Scientist: An isoleucine sits amid the site, on a helix it shares with two glutamates. The protein is a response regulator from Methylobacterium, possibly just one domain of it.

The target sequence is: MTGRVDEPVGHPFGFVLSEDEDQRERICRSLSSEGFDVLAFLDVGSAQAWLDEETPEVAIVDGAAGSGFEIVAEIIEARGVRMMSIA

The starting nanobody is: QVQLVESGGGLVQAGGSLRLSCAASGRTSGILAAGWFRQAPGKEREFVAVVRWSSGSTDYAHSVKGRFTISRDNAKNTVYLQMNSLKPEDTAVYYCAVVNVPDPNYAKLYWGQGTQVTVSS

Computed backbone of the complex, before any changes:
């Protein structure tokens, strides 16, 4: 990163999918502090629309049984993206 | 690409049953998971059910658990939703969706055009 003068776009993307507002905000702050441009979503449709155009560097998918978020996680894992855990 | 065609929607009385089908055609060898979502007028599209293609494991939205059953037939590239004990709040357009890998590293969610389910009281 140091010494790059012609990079047209900012930082790598961090992807967050969570229905829990407090958890989503906490994750976003954590990823931003690590240098990611963070995209946060609450539902499968908006997450999928973004994934149709972009692939993130890292992802956190925070969904309970019954949320359907595993559909999004399947896409992310199939692309080989690093899936991070919530601590 | 993959094309998805839903069928089986219609008008049914509360307490009744319907079976939805979603046939996938085109590039189907990479299907990893399939599911159903629904969207009622004025509401956002919501998850209904998912089945993982190879294992057959399933998950359901809490509002339909015990009443709806998702299944798939890998040989026919078809996913089904058996809907029992239907309620007026189940009225929605039902969309089939699949996670498909048409190219390595490009897994995507593909959607059908939807089929209307109307449950009268």
């Amino acid at each position: 990163m140091t010494g790059r003068v012609d990079e047209p776009v900012g930082h790598p993307f961090g992807f967050v999918l969570s229905e829990d507002e407090d958890q989503r905000e906490r994750i976003c702050r954590s990823l931003s502090s690590e240098g990611f441009d963070v995209l946060a979503f609450l539902d499968v449709g908006s997450a999928q629309a973004w994934l149709d155009e972009e692939t993130p560097e890292v992802a956190i998918v925070d969904g309970a049984a019954g949320s359907g978020f595993e559909i999004v996680a399947e896409i992310i894992e199939a692309r080989g993206v690093r899936m991070m855990s919530i601590a | 690409q993959v094309q998805l065609v839903e069928s089986g929607g219609g008008l049914v009385q509360a307490g009744g049953s319907l079976r939805l089908s979603c046939a996938a055609s085109g590039r189907t060898s990479g299907i990893l998971a399939a599911g159903w979502f629904r969207q009622a007028p004025g509401k956002e599209r919501e998850f209904v059910a998912v089945v993982r293609w190879s294992s057959g494991s399933t998950d359901y939205a809490h509002s339909v658990k015990g009443r709806f059953t998702i299944s798939r037939d890998n040989a026919k590239n078809t996913v089904y939703l058996q809907m029992n004990s239907l309620k007026p709040e189940d009225t929605a357009v039902y969309y089939c969706a699949v996670v498909n890998v048409p190219d390595p590293n490009y897994a995507k969610l593909y959607w059908g055009q939807g089929t209307q389910v109307t449950v009268s009281s």

How does it sit?

Colleague: All structures and verdicts on binding here are predictions, with no experiment behind them. Numbering runs sequentially along each chain, without an antibody scheme. That isoleucine is the target's Ile71, which meets the nanobody's framework residues Phe37 and Phe47. CDR2 reaches the target's Ala65–Gly68 loop and nearby Glu70 and Glu74, while CDR3 lies along its Gln48, Ile75 and Arg79. Each variant is compared with the parent, the best design so far.

Scientist: What does tryptophan in place of Asp59, in CDR2, do?

Colleague: It is computed to be unfavorable. Asp59 rests against the target's Ala65 and hydrogen-bonds to its Gly66 backbone, though near the like charge of Glu70. With tryptophan, no reliable binding arrangement emerges. Removing the repulsion apparently doesn't make up for putting a bulky ring against this loop.

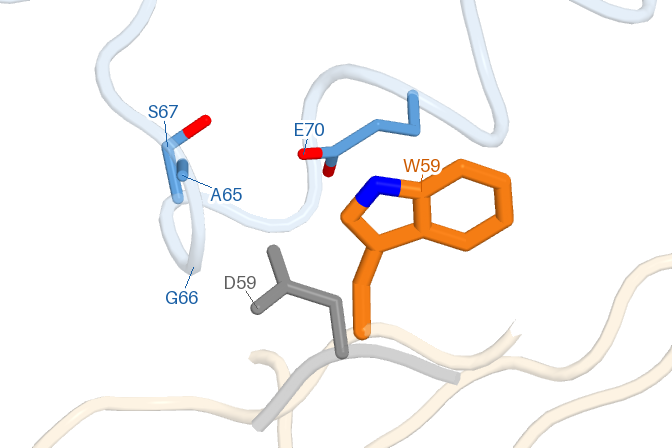
Tryptophan in place of Asp59 near target Ala65, Gly66 and Glu70, with the old side chain gray, the new one orange and target residues blue. In every panel, a dashed line is a polar contact in that particular model; the description keeps to bonds found in a majority of the models.

Scientist: And serine in place of Asp59, with serine for Tyr106 and threonine for Leu109 in CDR3?

Colleague: Expect a much weaker binder. In the parent, Asp59 holds the target's loop, Tyr106 grazes its Arg79, and Leu109 lies against its Gln48 and Ile71. The variant cannot be placed with confidence, and the blame can't be divided among the replacements.

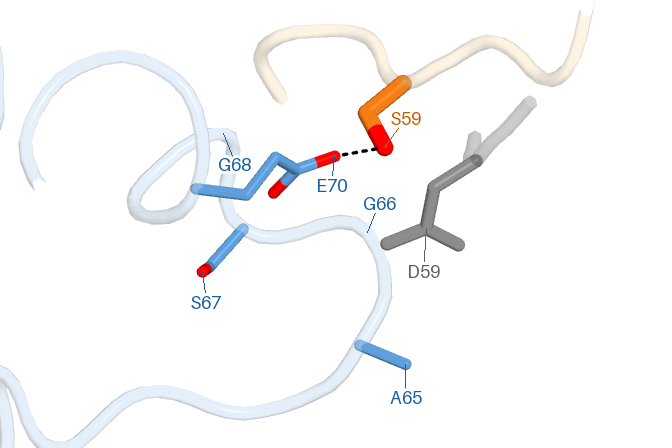
Serine in place of Asp59, beside the target's Ala65–Gly68 loop and Glu70.

Scientist: What about leucine in place of Tyr106 alone?

Colleague: That is computed to be favorable, and the variant becomes the parent. Tyrosine only brushes the target's Arg79, and leucine makes no lasting contact in this model, so the contacts don't explain the gain.

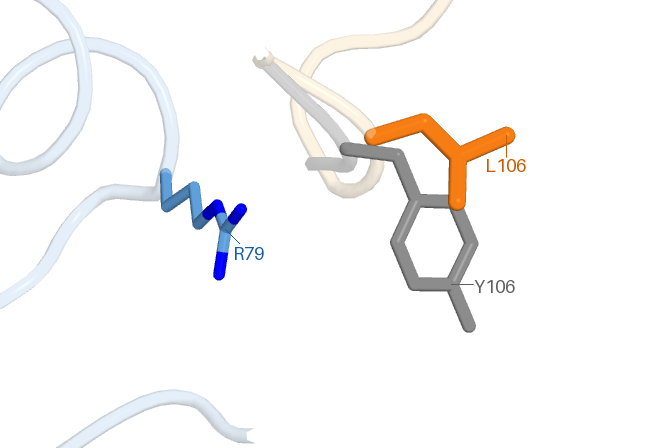
Leucine in place of Tyr106, with target Arg79.

Scientist: How does tyrosine in place of Leu109 fare?

Colleague: A far weaker binder is expected. Leucine fits against the target's Gln48 and Ile71, whereas tyrosine leaves the docking uncertain. Its long, rigid ring may be too much for that space.

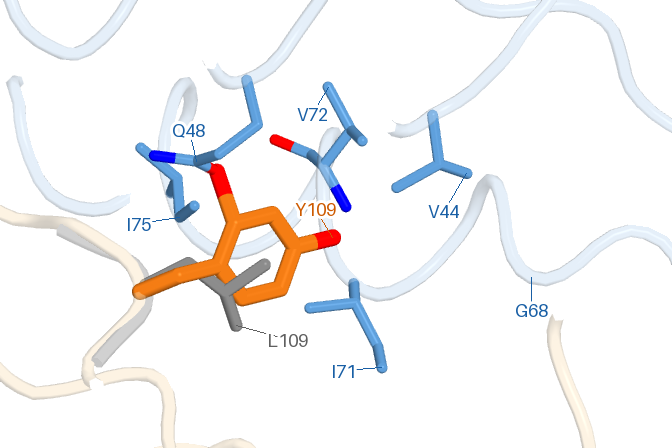
Tyrosine in place of Leu109, among target Val44, Gln48, Ile71 and Ile75.

Scientist: Suppose we take serine in place of Asp59, valine for Lys108 in CDR3, and arginine for Leu109?

Colleague: The combination is computed to be highly unfavorable, and no dependable complex forms. Lys108 only skims the target's Asp52, Ile75 and Arg79, but Asp59 and Leu109 have firmer contacts to lose. A charge beside the target's Ile71 could be costly, though this variant doesn't isolate that.

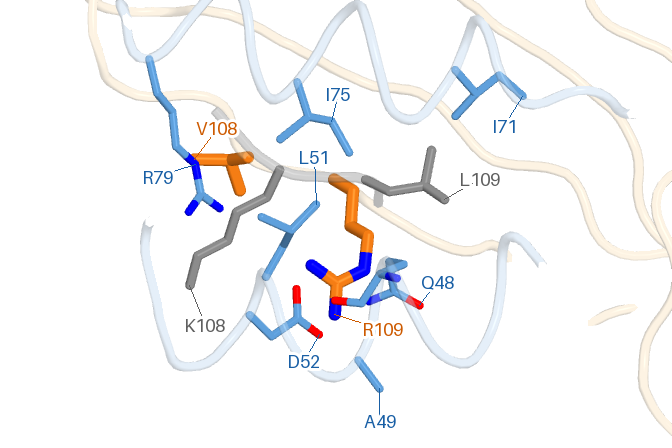
Arginine in place of Leu109 and valine in place of Lys108, laid onto the parent's pose near target Gln48, Asp52, Ile71 and Arg79.

Scientist: What happens with glutamate in place of Ala107, in CDR3?

Colleague: This variant is expected to bind much more weakly. Alanine touches the target's Ile75, and its backbone hydrogen-bonds to Arg79. An acid might seem a natural partner for that arginine, yet the model finds no convincing fit, perhaps because the charge lands against nonpolar Ile75.

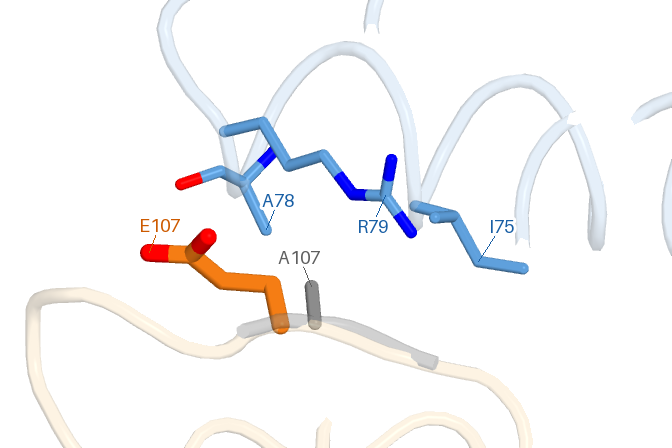
Glutamate in place of Ala107, facing target Ile75, Ala78 and Arg79.

Scientist: And leucine in place of Val99, also in CDR3?

Colleague: It is computed to be strongly unfavorable. Valine nestles against the target's Ile71, Glu74 and Ile75. Leucine keeps Glu74 and Ile75 but loses Ile71. Both side chains are hydrophobic, so length and shape are the likely issue.

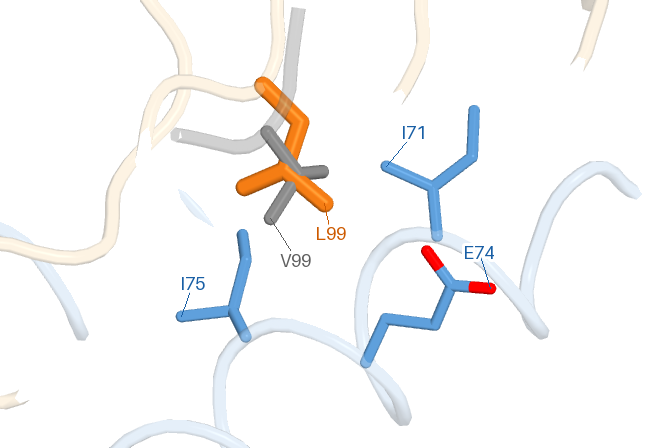
Leucine in place of Val99, against target Ile71, Glu74 and Ile75.

Scientist: What does serine in place of Leu109 give?

Colleague: A much weaker binder, by prediction, with no settled position on the target. A small, polar serine probably cannot cover the target's Gln48 and Ile71 as leucine does.

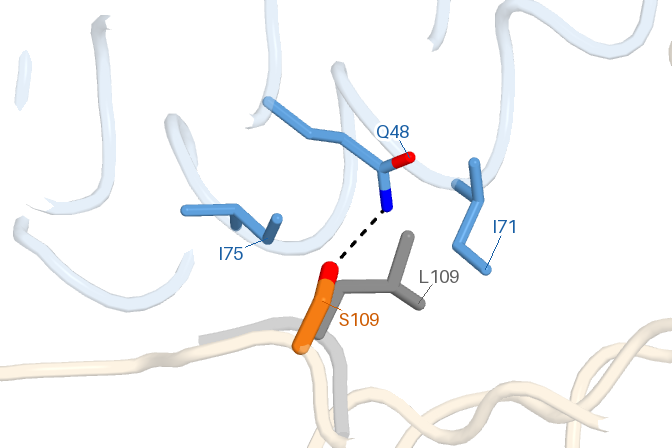
Serine in place of Leu109, near target Gln48, Ile71 and Ile75.

Scientist: How about isoleucine in place of Val99?

Colleague: That is computed to be unfavorable. Isoleucine retains valine's contacts with the target's Ile71, Glu74 and Ile75, but the binder's Asp59 slips off target Ala65. The extra carbon may nudge the nanobody enough to matter elsewhere.

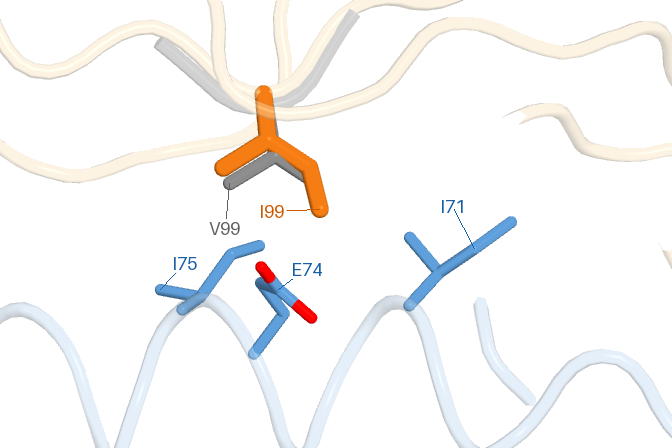
Isoleucine in place of Val99, with target Ile71, Glu74 and Ile75.

Scientist: And isoleucine in place of Leu109?

Colleague: It is expected to be a weaker binder. It keeps leucine's contacts with the target's Gln48 and Ile71 and even adds Ile75, so lost contacts aren't the explanation. Branching closer to the backbone may simply fit less comfortably.

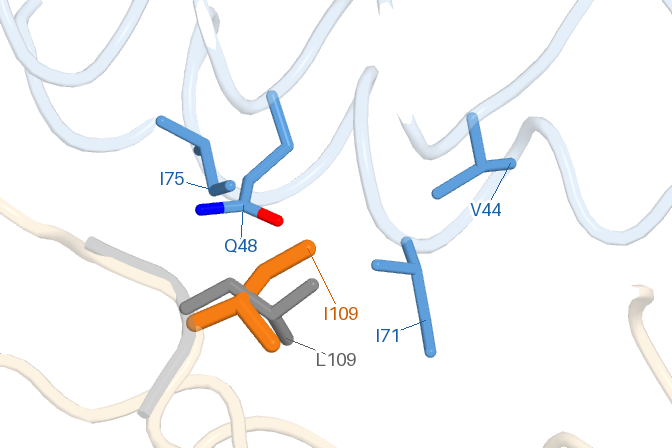
Isoleucine in place of Leu109, among target Val44, Gln48, Ile71 and Ile75.

Scientist: Within CDR3, what about alanine in place of Asn100, arginine for Val101 and valine for Ala107?

Colleague: Together they are computed to be favorable, and all carry forward into a new parent. Position 100 has no persistent contact either way. Val101 only grazes the target's Ala78, whereas arginine hydrogen-bonds to that residue's backbone. Val107 keeps the backbone bond to target Arg79 and extends its packing from Ile75 to Ala78 and Arg79. Elsewhere, the binder's Leu109 gains a backbone hydrogen bond to target Gln48, while its Val50 leaves target Ile71. A closer fit along the helix is plausible, but no single replacement can take the credit.

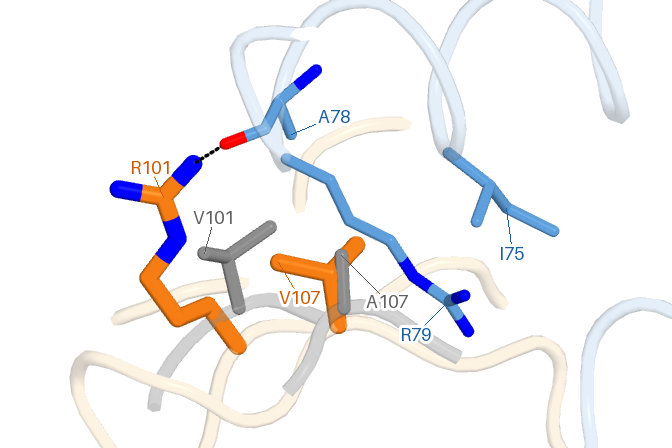
Valine in place of Ala107 and arginine in place of Val101, by target Ile75, Ala78 and Arg79.

Scientist: What does tyrosine in place of Leu32, in CDR1, do?

Colleague: A stronger binder is expected, and it takes over as the parent. Leucine hardly reaches the target's Glu74 and Ala78, while tyrosine lies against Ala78. The binder's Arg52 also settles against target Glu70 and Glu74. The ring probably covers surface that the small alanine leaves open.

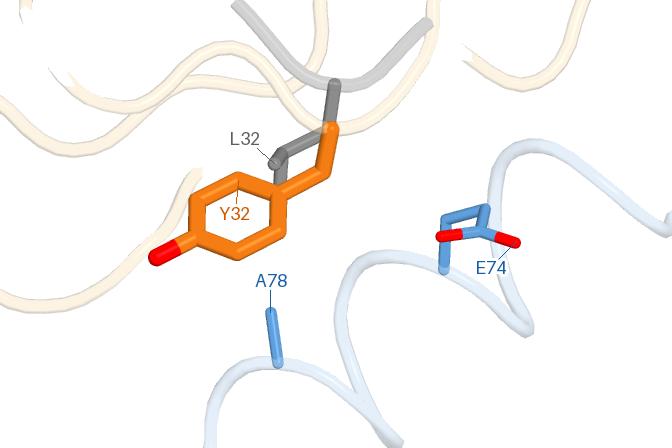
Tyrosine in place of Leu32, near target Glu74 and Ala78.

Scientist: And lysine in place of Val99?

Colleague: That is computed to be very unfavorable, with no trustworthy docking. Although the target's Glu74 offers an opposite charge, valine also lies against its Ile71 and Ile75, where a long, charged chain is presumably hard to accommodate.

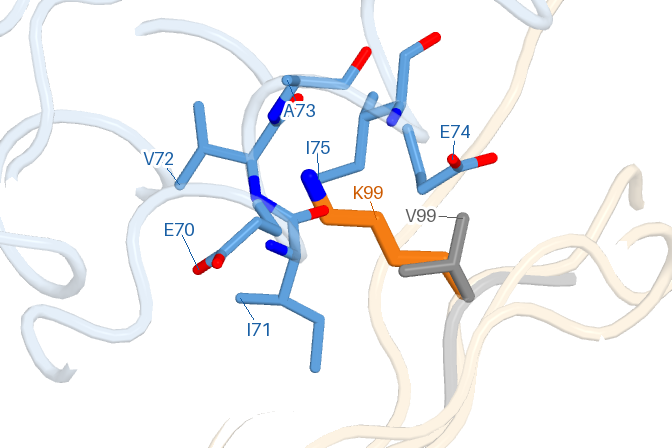
Lysine in place of Val99, laid onto the parent's pose by target Glu70, Ile71, Glu74 and Ile75.

Scientist: How does glutamate in place of Leu109 come out?

Colleague: As a far weaker binder, in the prediction. The parent's leucine contacts the target's Gln48 and Ile71, with a backbone hydrogen bond to Gln48. Glutamate leaves the complex ill-defined, possibly because burying an acid against Ile71 costs it the water it needs.

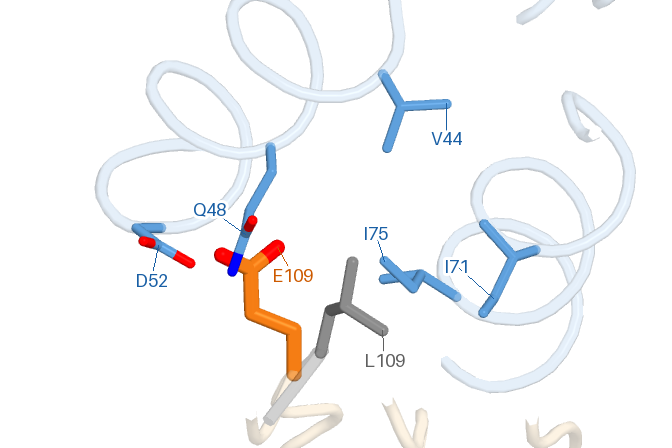
Glutamate in place of Leu109, laid onto the parent's pose near target Gln48, Asp52, Ile71 and Ile75.

Scientist: What about arginine in place of Tyr32, leucine for Arg52 in CDR2, and phenylalanine for Leu106?

Colleague: The set is computed to be unfavorable. Arg32 keeps the target's Ala78 and adds Glu74, and Phe106 leans on its Arg79, as Leu106 does in this parent. But Leu52 scarcely reaches target Glu70 and Glu74, and Arg52's salt bridge to Glu74 is gone. The binder's Leu109 also loses its hydrogen bond to target Gln48. The salt bridge is a likely cause, though it isn't tested alone.

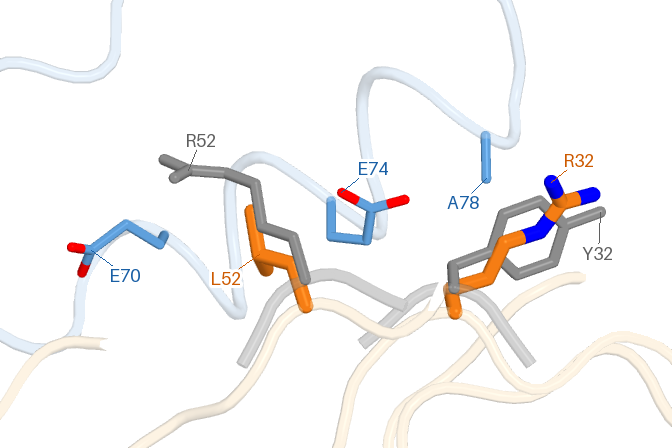
Leucine in place of Arg52 and arginine in place of Tyr32, with target Glu70, Glu74 and Ala78.

Scientist: And aspartate in place of Leu109?

Colleague: Expect a much weaker binder, with no clear way to dock. Short and charged, aspartate seems a poor substitute for leucine's nonpolar surface against the target's Gln48 and Ile71.

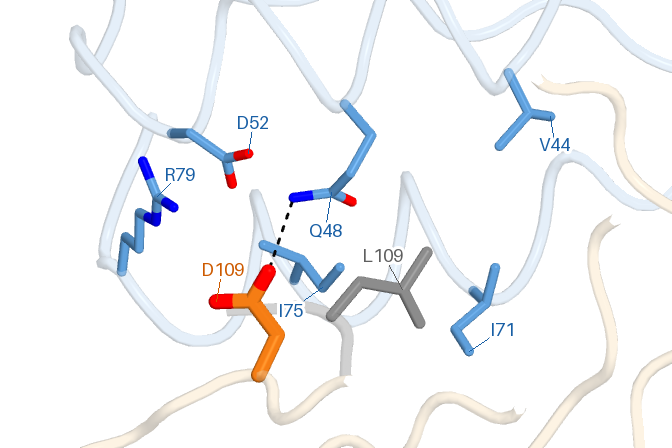
Aspartate in place of Leu109, among target Val44, Gln48, Asp52 and Ile71.

Scientist: What does histidine in place of Val107 do?

Colleague: It is computed to be unfavorable. Histidine keeps the backbone bond to the target's Arg79 and touches Ala78 and Arg79, but gives up Ile75. The binder's Tyr32 gains target Glu74, while its Arg52 and Val99 lose their packing there, and its His62 loses a hydrogen bond to the target's Ala65 backbone. The larger, more polar ring seems to shift the whole fit.

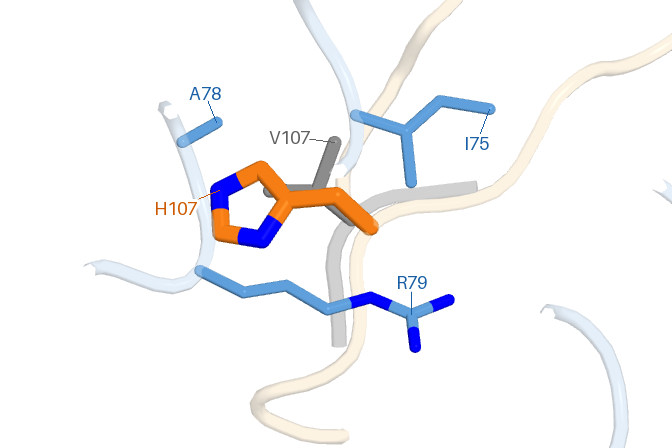
Histidine in place of Val107, facing target Ile75, Ala78 and Arg79.

Scientist: And isoleucine in place of Val99, on this parent?

Colleague: Here it is expected to be a far weaker binder. Its contacts with the target's Ile71, Glu74 and Ile75 match valine's, and the binder's Phe47 gains Ile71. However, Arg52 comes away from target Glu70, and Asp59 loses both target Ala65 and the Gly66 hydrogen bond. Added bulk again appears to loosen CDR2.

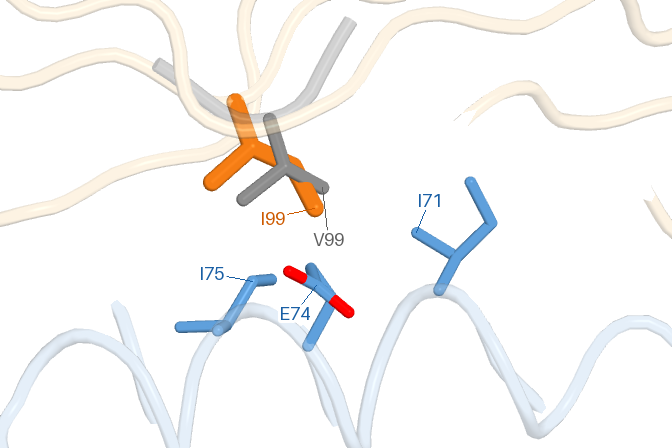
Isoleucine in place of Val99, beside target Ile71, Glu74 and Ile75.

Scientist: Which design is best overall?

Colleague: The one carrying Tyr32, Ala100, Arg101, Leu106 and Val107. It is expected to be a much stronger binder than the start, and its interface is modelled with confidence.

Its sequence is: QVQLVESGGGLVQAGGSLRLSCAASGRTSGIYAAGWFRQAPGKEREFVAVVRWSSGSTDYAHSVKGRFTISRDNAKNTVYLQMNSLKPEDTAVYYCAVVARPDPNLVKLYWGQGTQVTVSS

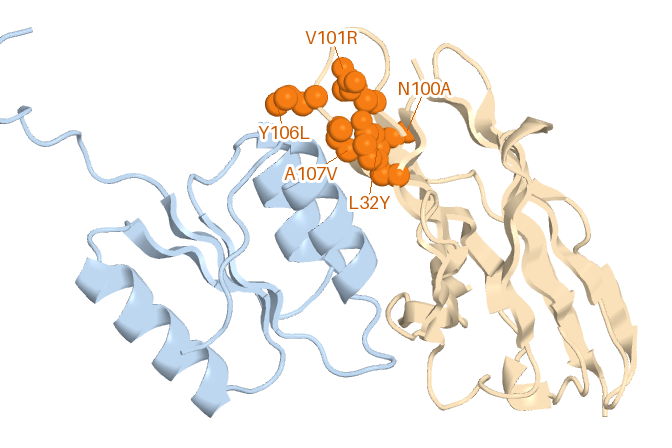
The whole final complex, with the target pale blue, the binder pale orange and side chains that differ from the start as orange spheres.

Scientist: So what does this target want from a binder?

Colleague: The predictions favor closely fitted nonpolar side chains over its Ile71 and Ile75. The binder's Val99 and Leu109 beat every alternative tried, even close relatives, and its framework Phe37 adds cover over target Val44 and Ile71. Farther along the helix, they favor a small hydrophobic residue at binder position 107, leucine over tyrosine at 106, and tyrosine at 32 against target Ala78. Arg101 belongs to a favorable set, but its hydrogen bond doesn't persist in the final model.

Around that core, the favored design keeps Arg52 paired with target Glu74, Asp59 and His62 bonded to the backbone of the target's loop, Phe47 lying on that loop, and Trp111 bonded to target Gln48. The predictions argue against charge at binder positions 99 and 109, an acid or histidine at 107, a bulky ring at 59, extra length at 99, and a smaller or larger side chain at 109, even when a tempting partner lies nearby.